Scientist: The target is a DUF3349 domain-containing protein from Mycobacteriaceae, and the binder is a nanobody.

Target sequence: MTDHELAVELLTVVFPDGCRVIEGAMAAGEDVAAVIDLVEQAALKSIPLPQNLVDAVAEFADDPAALDPDDIAAIREDLATIAALSGPGRSPIVGPLCSRAVCD

Starting nanobody: QLQLVESGGGLVQAGGSLRLSCTASGSTYAMGWFRQGPGKEREFVAVILLRRGNTYYVDSVKGRFTISRDNAKNTLYLQMNSLKSEDTAVYYCAADPELSSDWFEYWGKGTRVTVSS

Predicted complex (target, then binder):
Amino acid sequence: MTDHELAVELLTVVFPDGCRVIEGAMAAGEDVAAVIDLVEQAALKSIPLPQNLVDAVAEFADDPAALDPDDIAAIREDLATIAALSGPGRSPIVGPLCSRAVCD
Amino acid sequence: QLQLVESGGGLVQAGGSLRLSCTASGSTYAMGWFRQGPGKEREFVAVILLRRGNTYYVDSVKGRFTISRDNAKNTLYLQMNSLKSEDTAVYYCAADPELSSDWFEYWGKGTRVTVSS
């Protein structure tokens, strides 16, 4: 999975309605920054990621050519936060928009 | 509530330079400059992602404008060089403490830049 493909998949999960700031970064070729920011946003917003994306981000963090040690540590901390969202009894938040018929 | 205060606008001759400043009252995740010319819709000018400092610009200002941030002063800058008459606009600082689906939720009141020929 390329950095661009990973950014696109993360964007779809974290911002299903889009995010103009991140989309602008991706259009400018800043896919590494987009991945890092999207993973942090998932952790901050308590958005669980599908396991295939968790694995892809872990592999992305194993590439020191694009990342410095501080970036790698931050990504791994965010992944740990995201992984904790999958504990027993938690509702998955994949597709985070709540239907009006369900949420009202 | 995040507040943004712009300064540095004014009247300048074509080919000249200005530096805009924007001070934020709280933490921000991303910041940007937008502008609205007479009779036009507000348009994106430049954005900075504050975690790594990555920047991007609208094509019409590339090579002429530079966005930057002084984290210690919580201040965003826009250095505008080689100004053209089409750069005449009200310039807005925008920021969010957390990213959302639209550009930004918080906006300054704007600072006017007028480029005369």

Where is the site?

Colleague: It spans helices and nearby loops. The target offers a nonpolar patch around F15, C19, V21 and I22, acidic residues including D37, E40 and D71, and the basic R20 and K45. Numbering runs sequentially along each chain, without an antibody scheme. Every structure here is modeled, and every binding effect is predicted rather than measured.

Scientist: Tell me whether the nanobody mutation Y29D affects binding.

Colleague: It isn't predicted to. Y29 lies against target D37, E40 and Q41, hydrogen bonding to the first two. Aspartate bonds to Q41 instead and brings its negative charge near E40, while binder L99 loses contact with target F15. These changes may balance out. The starting design remains our reference for comparison.

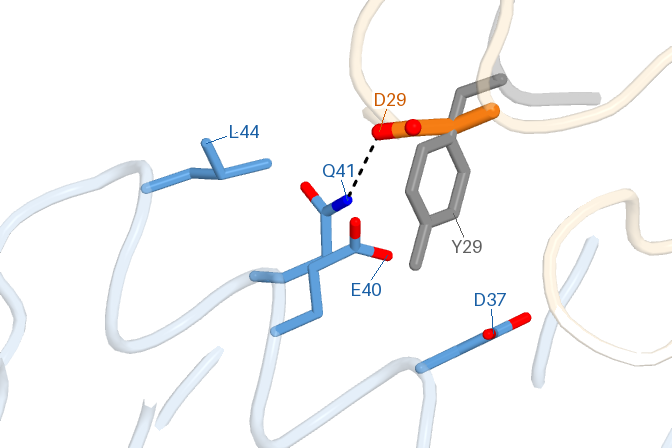
Y29D near target D37, E40 and Q41, with the old side chain gray, the new one orange and target residues blue. In every panel, a dashed line is a polar contact in that particular model; the text goes by what most predictions agree on, which may be fewer bonds.

Scientist: Say whether Y29T raises binding.

Colleague: It does in the prediction, and this mutant becomes the reference. Threonine gives up tyrosine's hydrogen bonds to target D37 and E40 and only grazes Q41, so the contacts don't explain the gain.

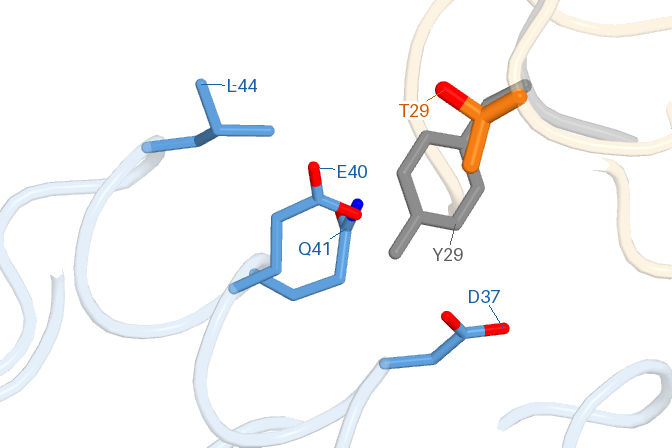
Y29T beside target D37, E40, Q41 and L44.

Scientist: After L49Y, does the binder attach better than before?

Colleague: No, it is predicted to attach far less well. L49 lightly brushes target V21, A25, A33 and D37, and the tyrosine mutant cannot be placed reliably on the target. Perhaps the space is too tight for a ring.

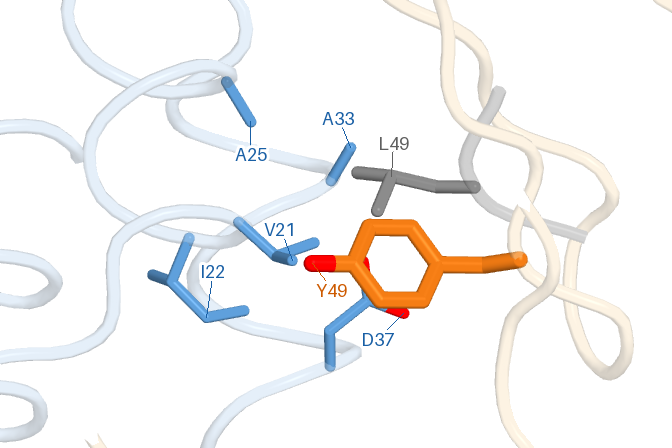
L49Y among target V21, A25, A33 and D37.

Scientist: Gain, loss or no change from L99R?

Colleague: A large predicted loss. L99 nestles against target F15, C19, V21, I22 and Q41, and its backbone hydrogen bonds to Q41 and K45. The mutant has no dependable bound arrangement, plausibly because burying a charge in this greasy patch is costly.

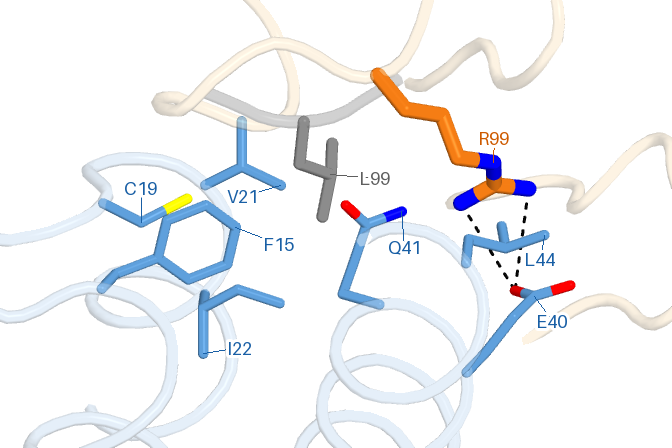
L99R with target F15, C19, V21, I22 and Q41.

Scientist: Is the Y56Q mutant predicted to bind more strongly?

Colleague: No, it is predicted to bind much more weakly. Y56 covers target G24, A25 and A28 and hydrogen bonds to the V21 backbone. Glutamine keeps that bond and the G24 contact but loses both alanines. Although binder L49 gains contact with target D37, the ring's broad surface seems hard to replace.

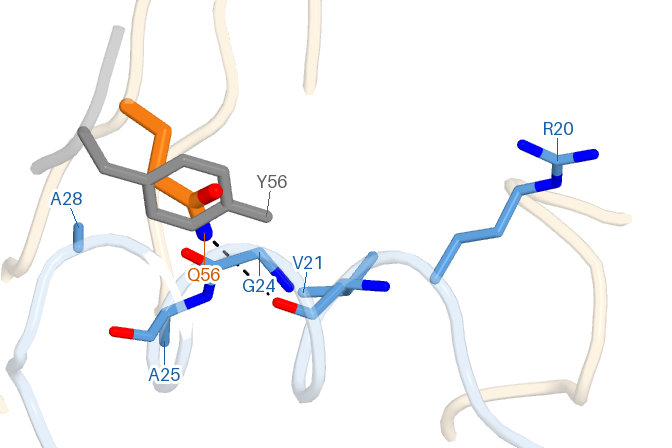
Y56Q beside target V21, G24, A25 and A28.

Scientist: Tell me whether Y56D affects binding.

Colleague: It seems to: predicted binding weakens sharply. The mutant's placement is uncertain, so its contacts are unknown. A short, charged aspartate probably cannot cover the small helix residues that tyrosine lies across, which fits the glutamine result.

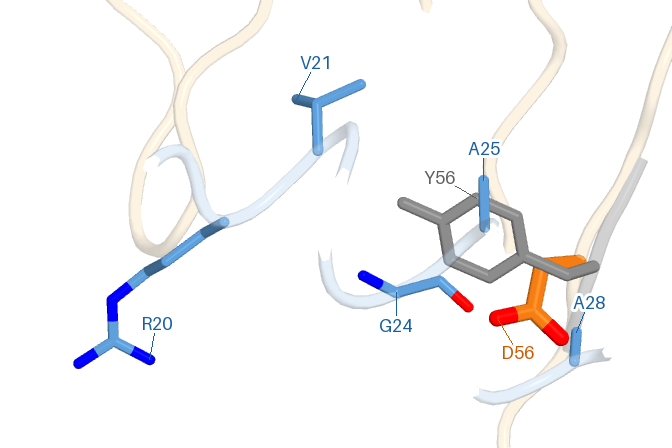
Y56D laid onto the reference's pose, near target V21, G24, A25 and A28.

Scientist: Say whether R52Y raises binding.

Colleague: It doesn't; it lowers predicted binding. R52 touches target A33 and I36 and forms a salt bridge with D71. Tyrosine touches all three and adds V32, and binder L49 gains contact with target D37, but the charge pair is gone. The extra packing apparently doesn't repay that loss.

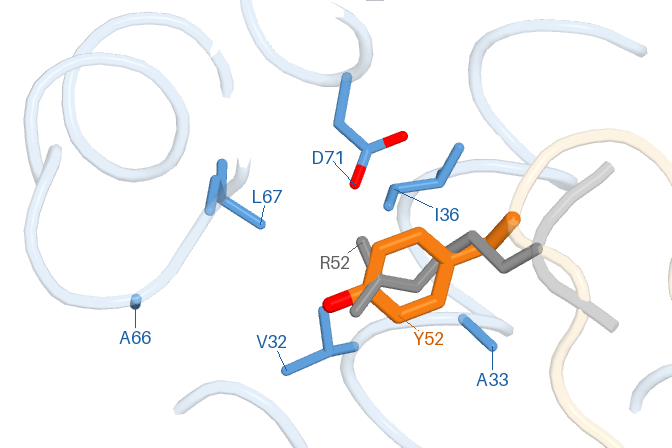
R52Y with target V32, A33, I36 and D71.

Scientist: After L49T, does the binder attach better?

Colleague: No, it is expected to attach far less well. Threonine rests against target D37 in place of leucine's several light contacts, and binder N54 loses its hydrogen bond to target E30. A shorter, more polar side chain may fill the space poorly and disturb its neighbors.

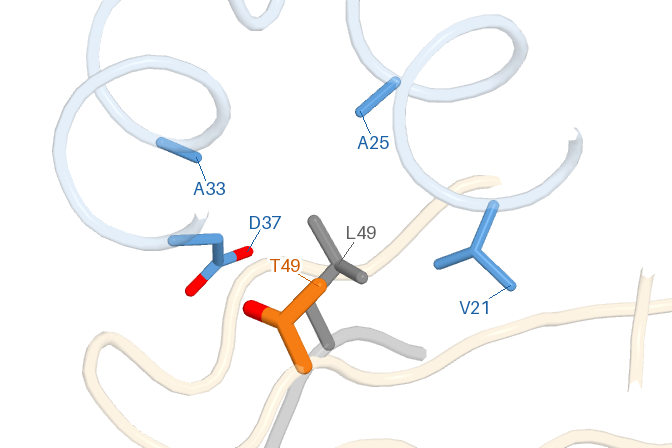
L49T among target V21, A25, A33 and D37.

Scientist: Gain, loss or no change from S100W?

Colleague: A large computed loss. S100 only skims target F15, G18 and C19, and no convincing complex emerges with tryptophan. So much added bulk may crowd the loop that holds binder L99 in place.

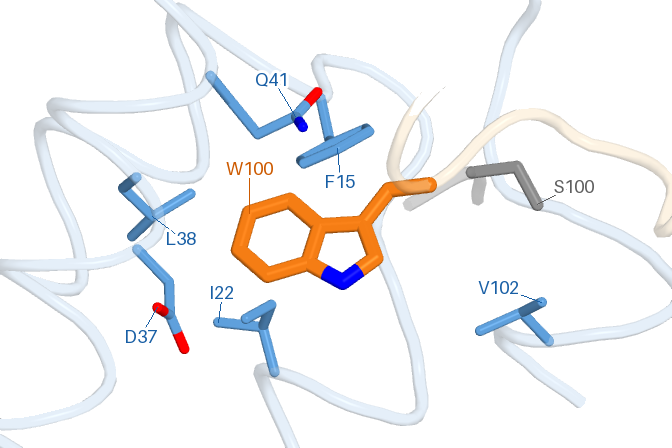
S100W with target F15, I22, D37 and Q41.

Scientist: Is the L49D mutant predicted to bind more strongly?

Colleague: No, the prediction is much weaker binding, with no trustworthy placement. In leucine's spot, aspartate would put a negative charge near target D37 and the nonpolar V21, A25 and A33, probably a poor match for both.

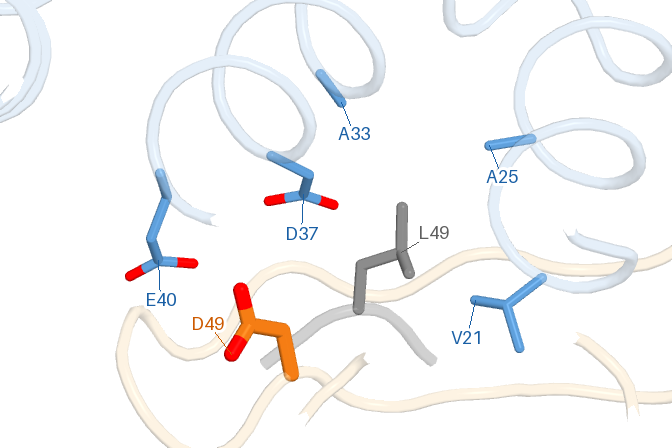
L49D near target V21, A25, A33, D37 and E40.

Scientist: Tell me whether L99W affects binding.

Colleague: It seems to: modeled binding weakens greatly, and the mutant's position on the target is unresolved. Tryptophan is hydrophobic, but its double ring may not fit where leucine meets target F15, C19, V21 and I22.

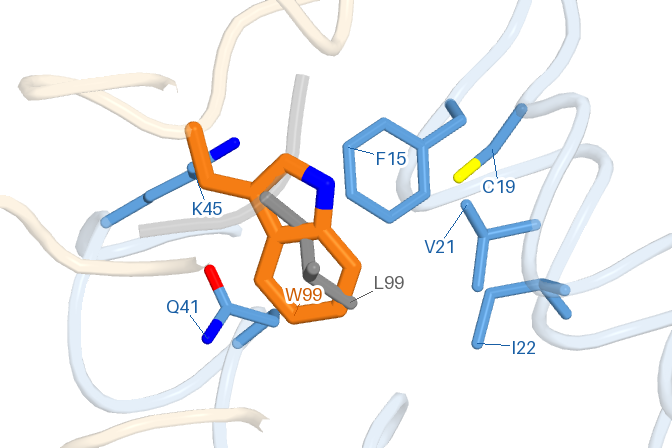
L99W beside target F15, C19, V21 and I22.

Scientist: Say whether S101Q raises binding.

Colleague: It does, by prediction. Like serine, glutamine touches target D17 and shares a backbone-to-backbone hydrogen bond with R20, but it also bonds to the D17 backbone. Elsewhere, binder L49 settles against target D37, and binder R52 bonds to the backbone of target A66. The longer polar reach may help, as may those shifts. The reference now carries Y29T and S101Q.

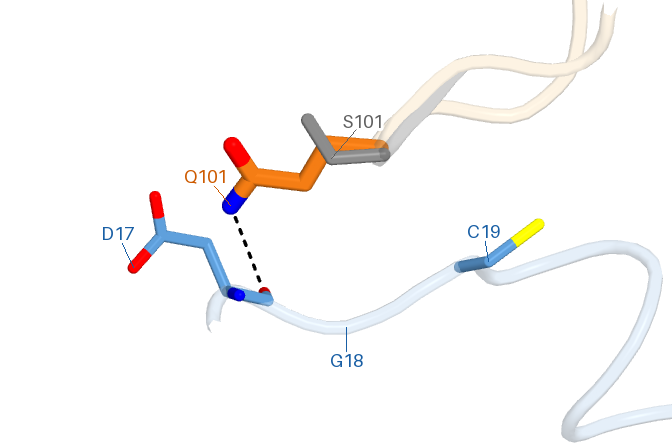
S101Q alongside target D17, G18 and C19.

Scientist: After W103I, does the binder attach better than before?

Colleague: No, it is predicted to attach far less well. W103 lies against target R20 and V21, whereas the isoleucine mutant finds no reliable fit. A smaller, branched side chain probably cannot replace that wide aromatic face.

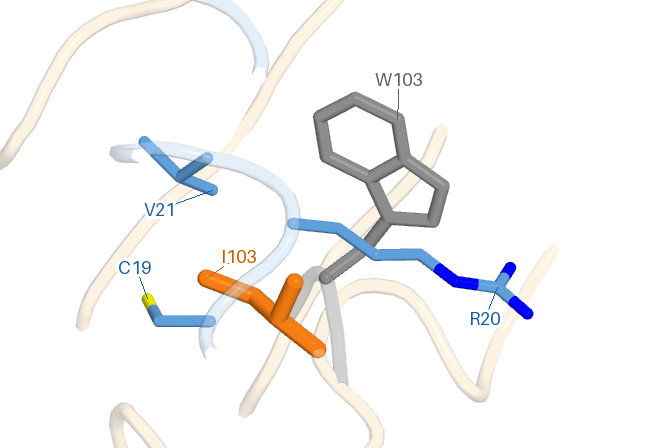
W103I with target C19, R20 and V21.

Scientist: Gain, loss or no change from L49Y on this reference?

Colleague: A large predicted loss again. L49 now rests against target D37, and tyrosine still leaves the complex uncertain. Adding S101Q apparently does nothing to accommodate the ring.

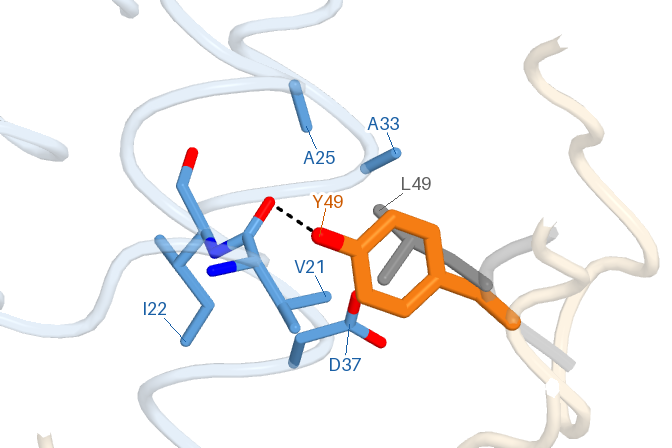
L49Y near target V21, I22, A25, A33 and D37.

Scientist: Is the D102E mutant predicted to bind more strongly?

Colleague: No, predicted binding is comparable. Both acids form a salt bridge with target R20, suggesting that the pairing tolerates an extra carbon in the side chain. The reference keeps D102.

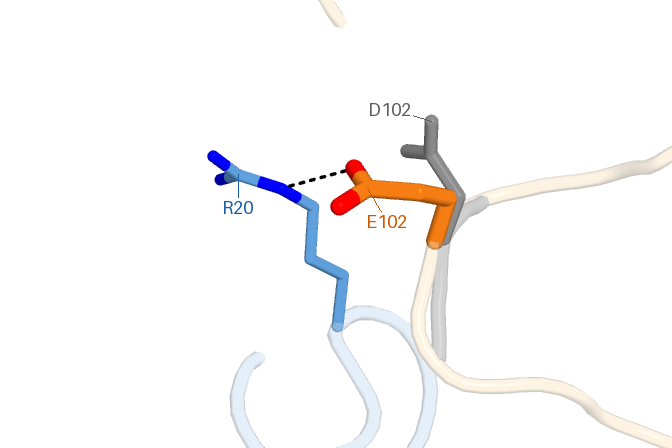
D102E beside target R20.

Scientist: Tell me whether L99G affects binding.

Colleague: It seems to: computed binding drops steeply, with no clear bound arrangement. Glycine could in principle keep the backbone bonds to target Q41 and K45, but it has no side chain to cover the nonpolar patch and may also loosen the loop.

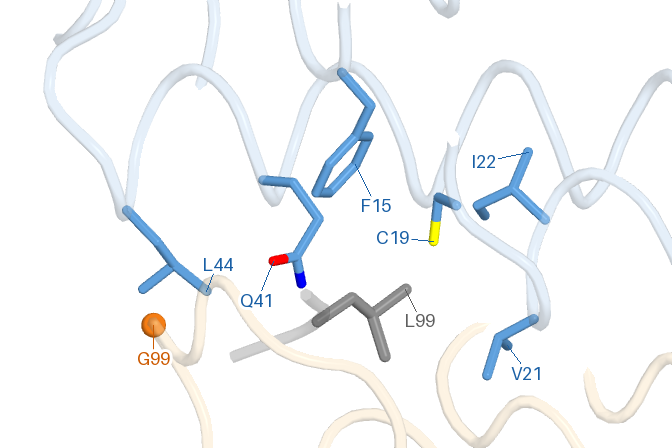
L99G laid onto the reference's pose, with target F15, C19, V21, I22 and Q41.

Scientist: Say whether N54I raises binding.

Colleague: It doesn't; predicted binding is flat. Isoleucine keeps asparagine's contacts with target E30 and A33 but loses the hydrogen bond to E30. Binder L49 gains contact with target V21, while binder R52 trades its bond to target A66 for contact with A33. Packing may offset the lost bonds. The reference keeps N54.

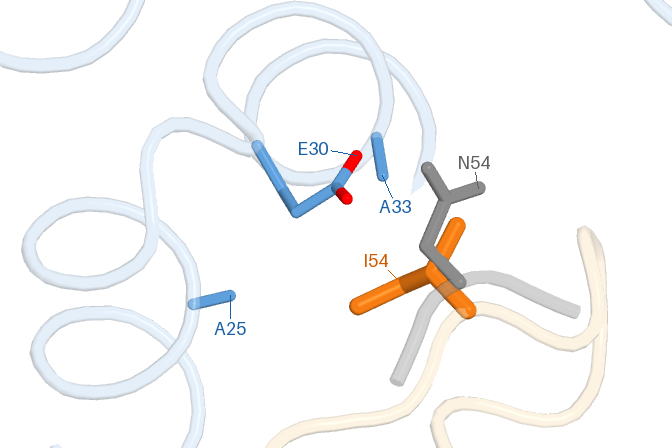
N54I near target A25, E30 and A33.

Scientist: After L99Y, does the binder attach better?

Colleague: No, it is predicted to attach about as before. Tyrosine covers the same target residues as leucine and adds a hydrogen bond to D37, but lacks the backbone bonds to Q41 and K45. Binder L49 loses its packing against target D37, and binder R51 loses its packing against target E40 and its salt bridge with D78. The exchange seems even, and L99 stays.

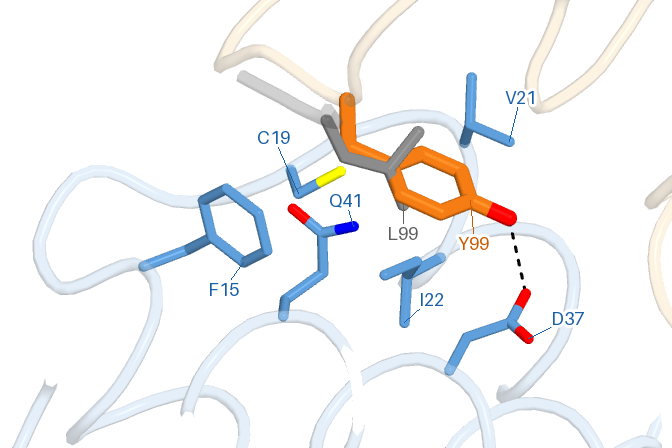
L99Y among target F15, C19, V21, I22, D37 and Q41.

Scientist: Which design is best overall?

Colleague: The one carrying Y29T and S101Q. It is predicted to bind better than the start, and its interface is modeled with confidence. In that model, binder T29 hydrogen bonds to target Q41.

Final nanobody: QLQLVESGGGLVQAGGSLRLSCTASGSTTAMGWFRQGPGKEREFVAVILLRRGNTYYVDSVKGRFTISRDNAKNTLYLQMNSLKSEDTAVYYCAADPELSQDWFEYWGKGTRVTVSS

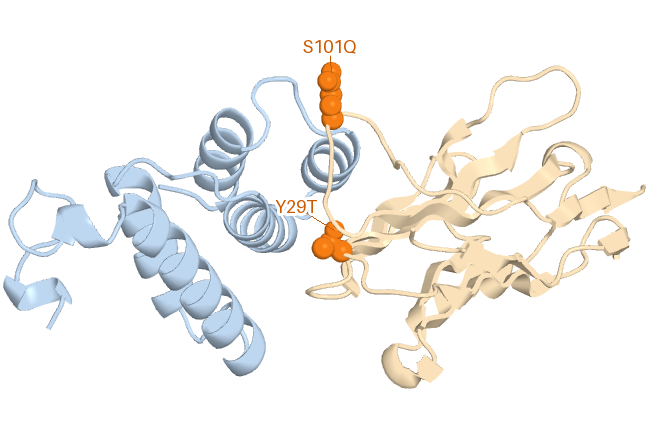
The whole final complex, with the target pale blue, the binder pale orange and the Y29T and S101Q side chains as orange spheres.

Scientist: What does this target want from a binder?

Colleague: The predictions favor well-fitted nonpolar contact around target V21. Binder position 99 suits leucine or tyrosine, while arginine, tryptophan and glycine fare badly. Aromatic side chains are favored at binder 56, across target G24, A25 and A28, and at binder 103, against target R20 and V21. Binder 49 prefers leucine to tyrosine, threonine or aspartate, and 100 prefers serine to tryptophan, so light contact doesn't mean a position is free to change.

Around that core, they favor threonine at binder 29, glutamine at 101 reaching the target's D17 backbone, and arginine at binder 52 pairing with target D71. Either acid serves at binder 102, and 54 accepts asparagine or isoleucine. Binder R51 pairs with target E40 and D78, and binder E98 with target K45, though no mutant tests either position. The predictions argue against putting charge into the nonpolar patch, overfilling or emptying it, and trading the salt bridge at binder 52 for more packing.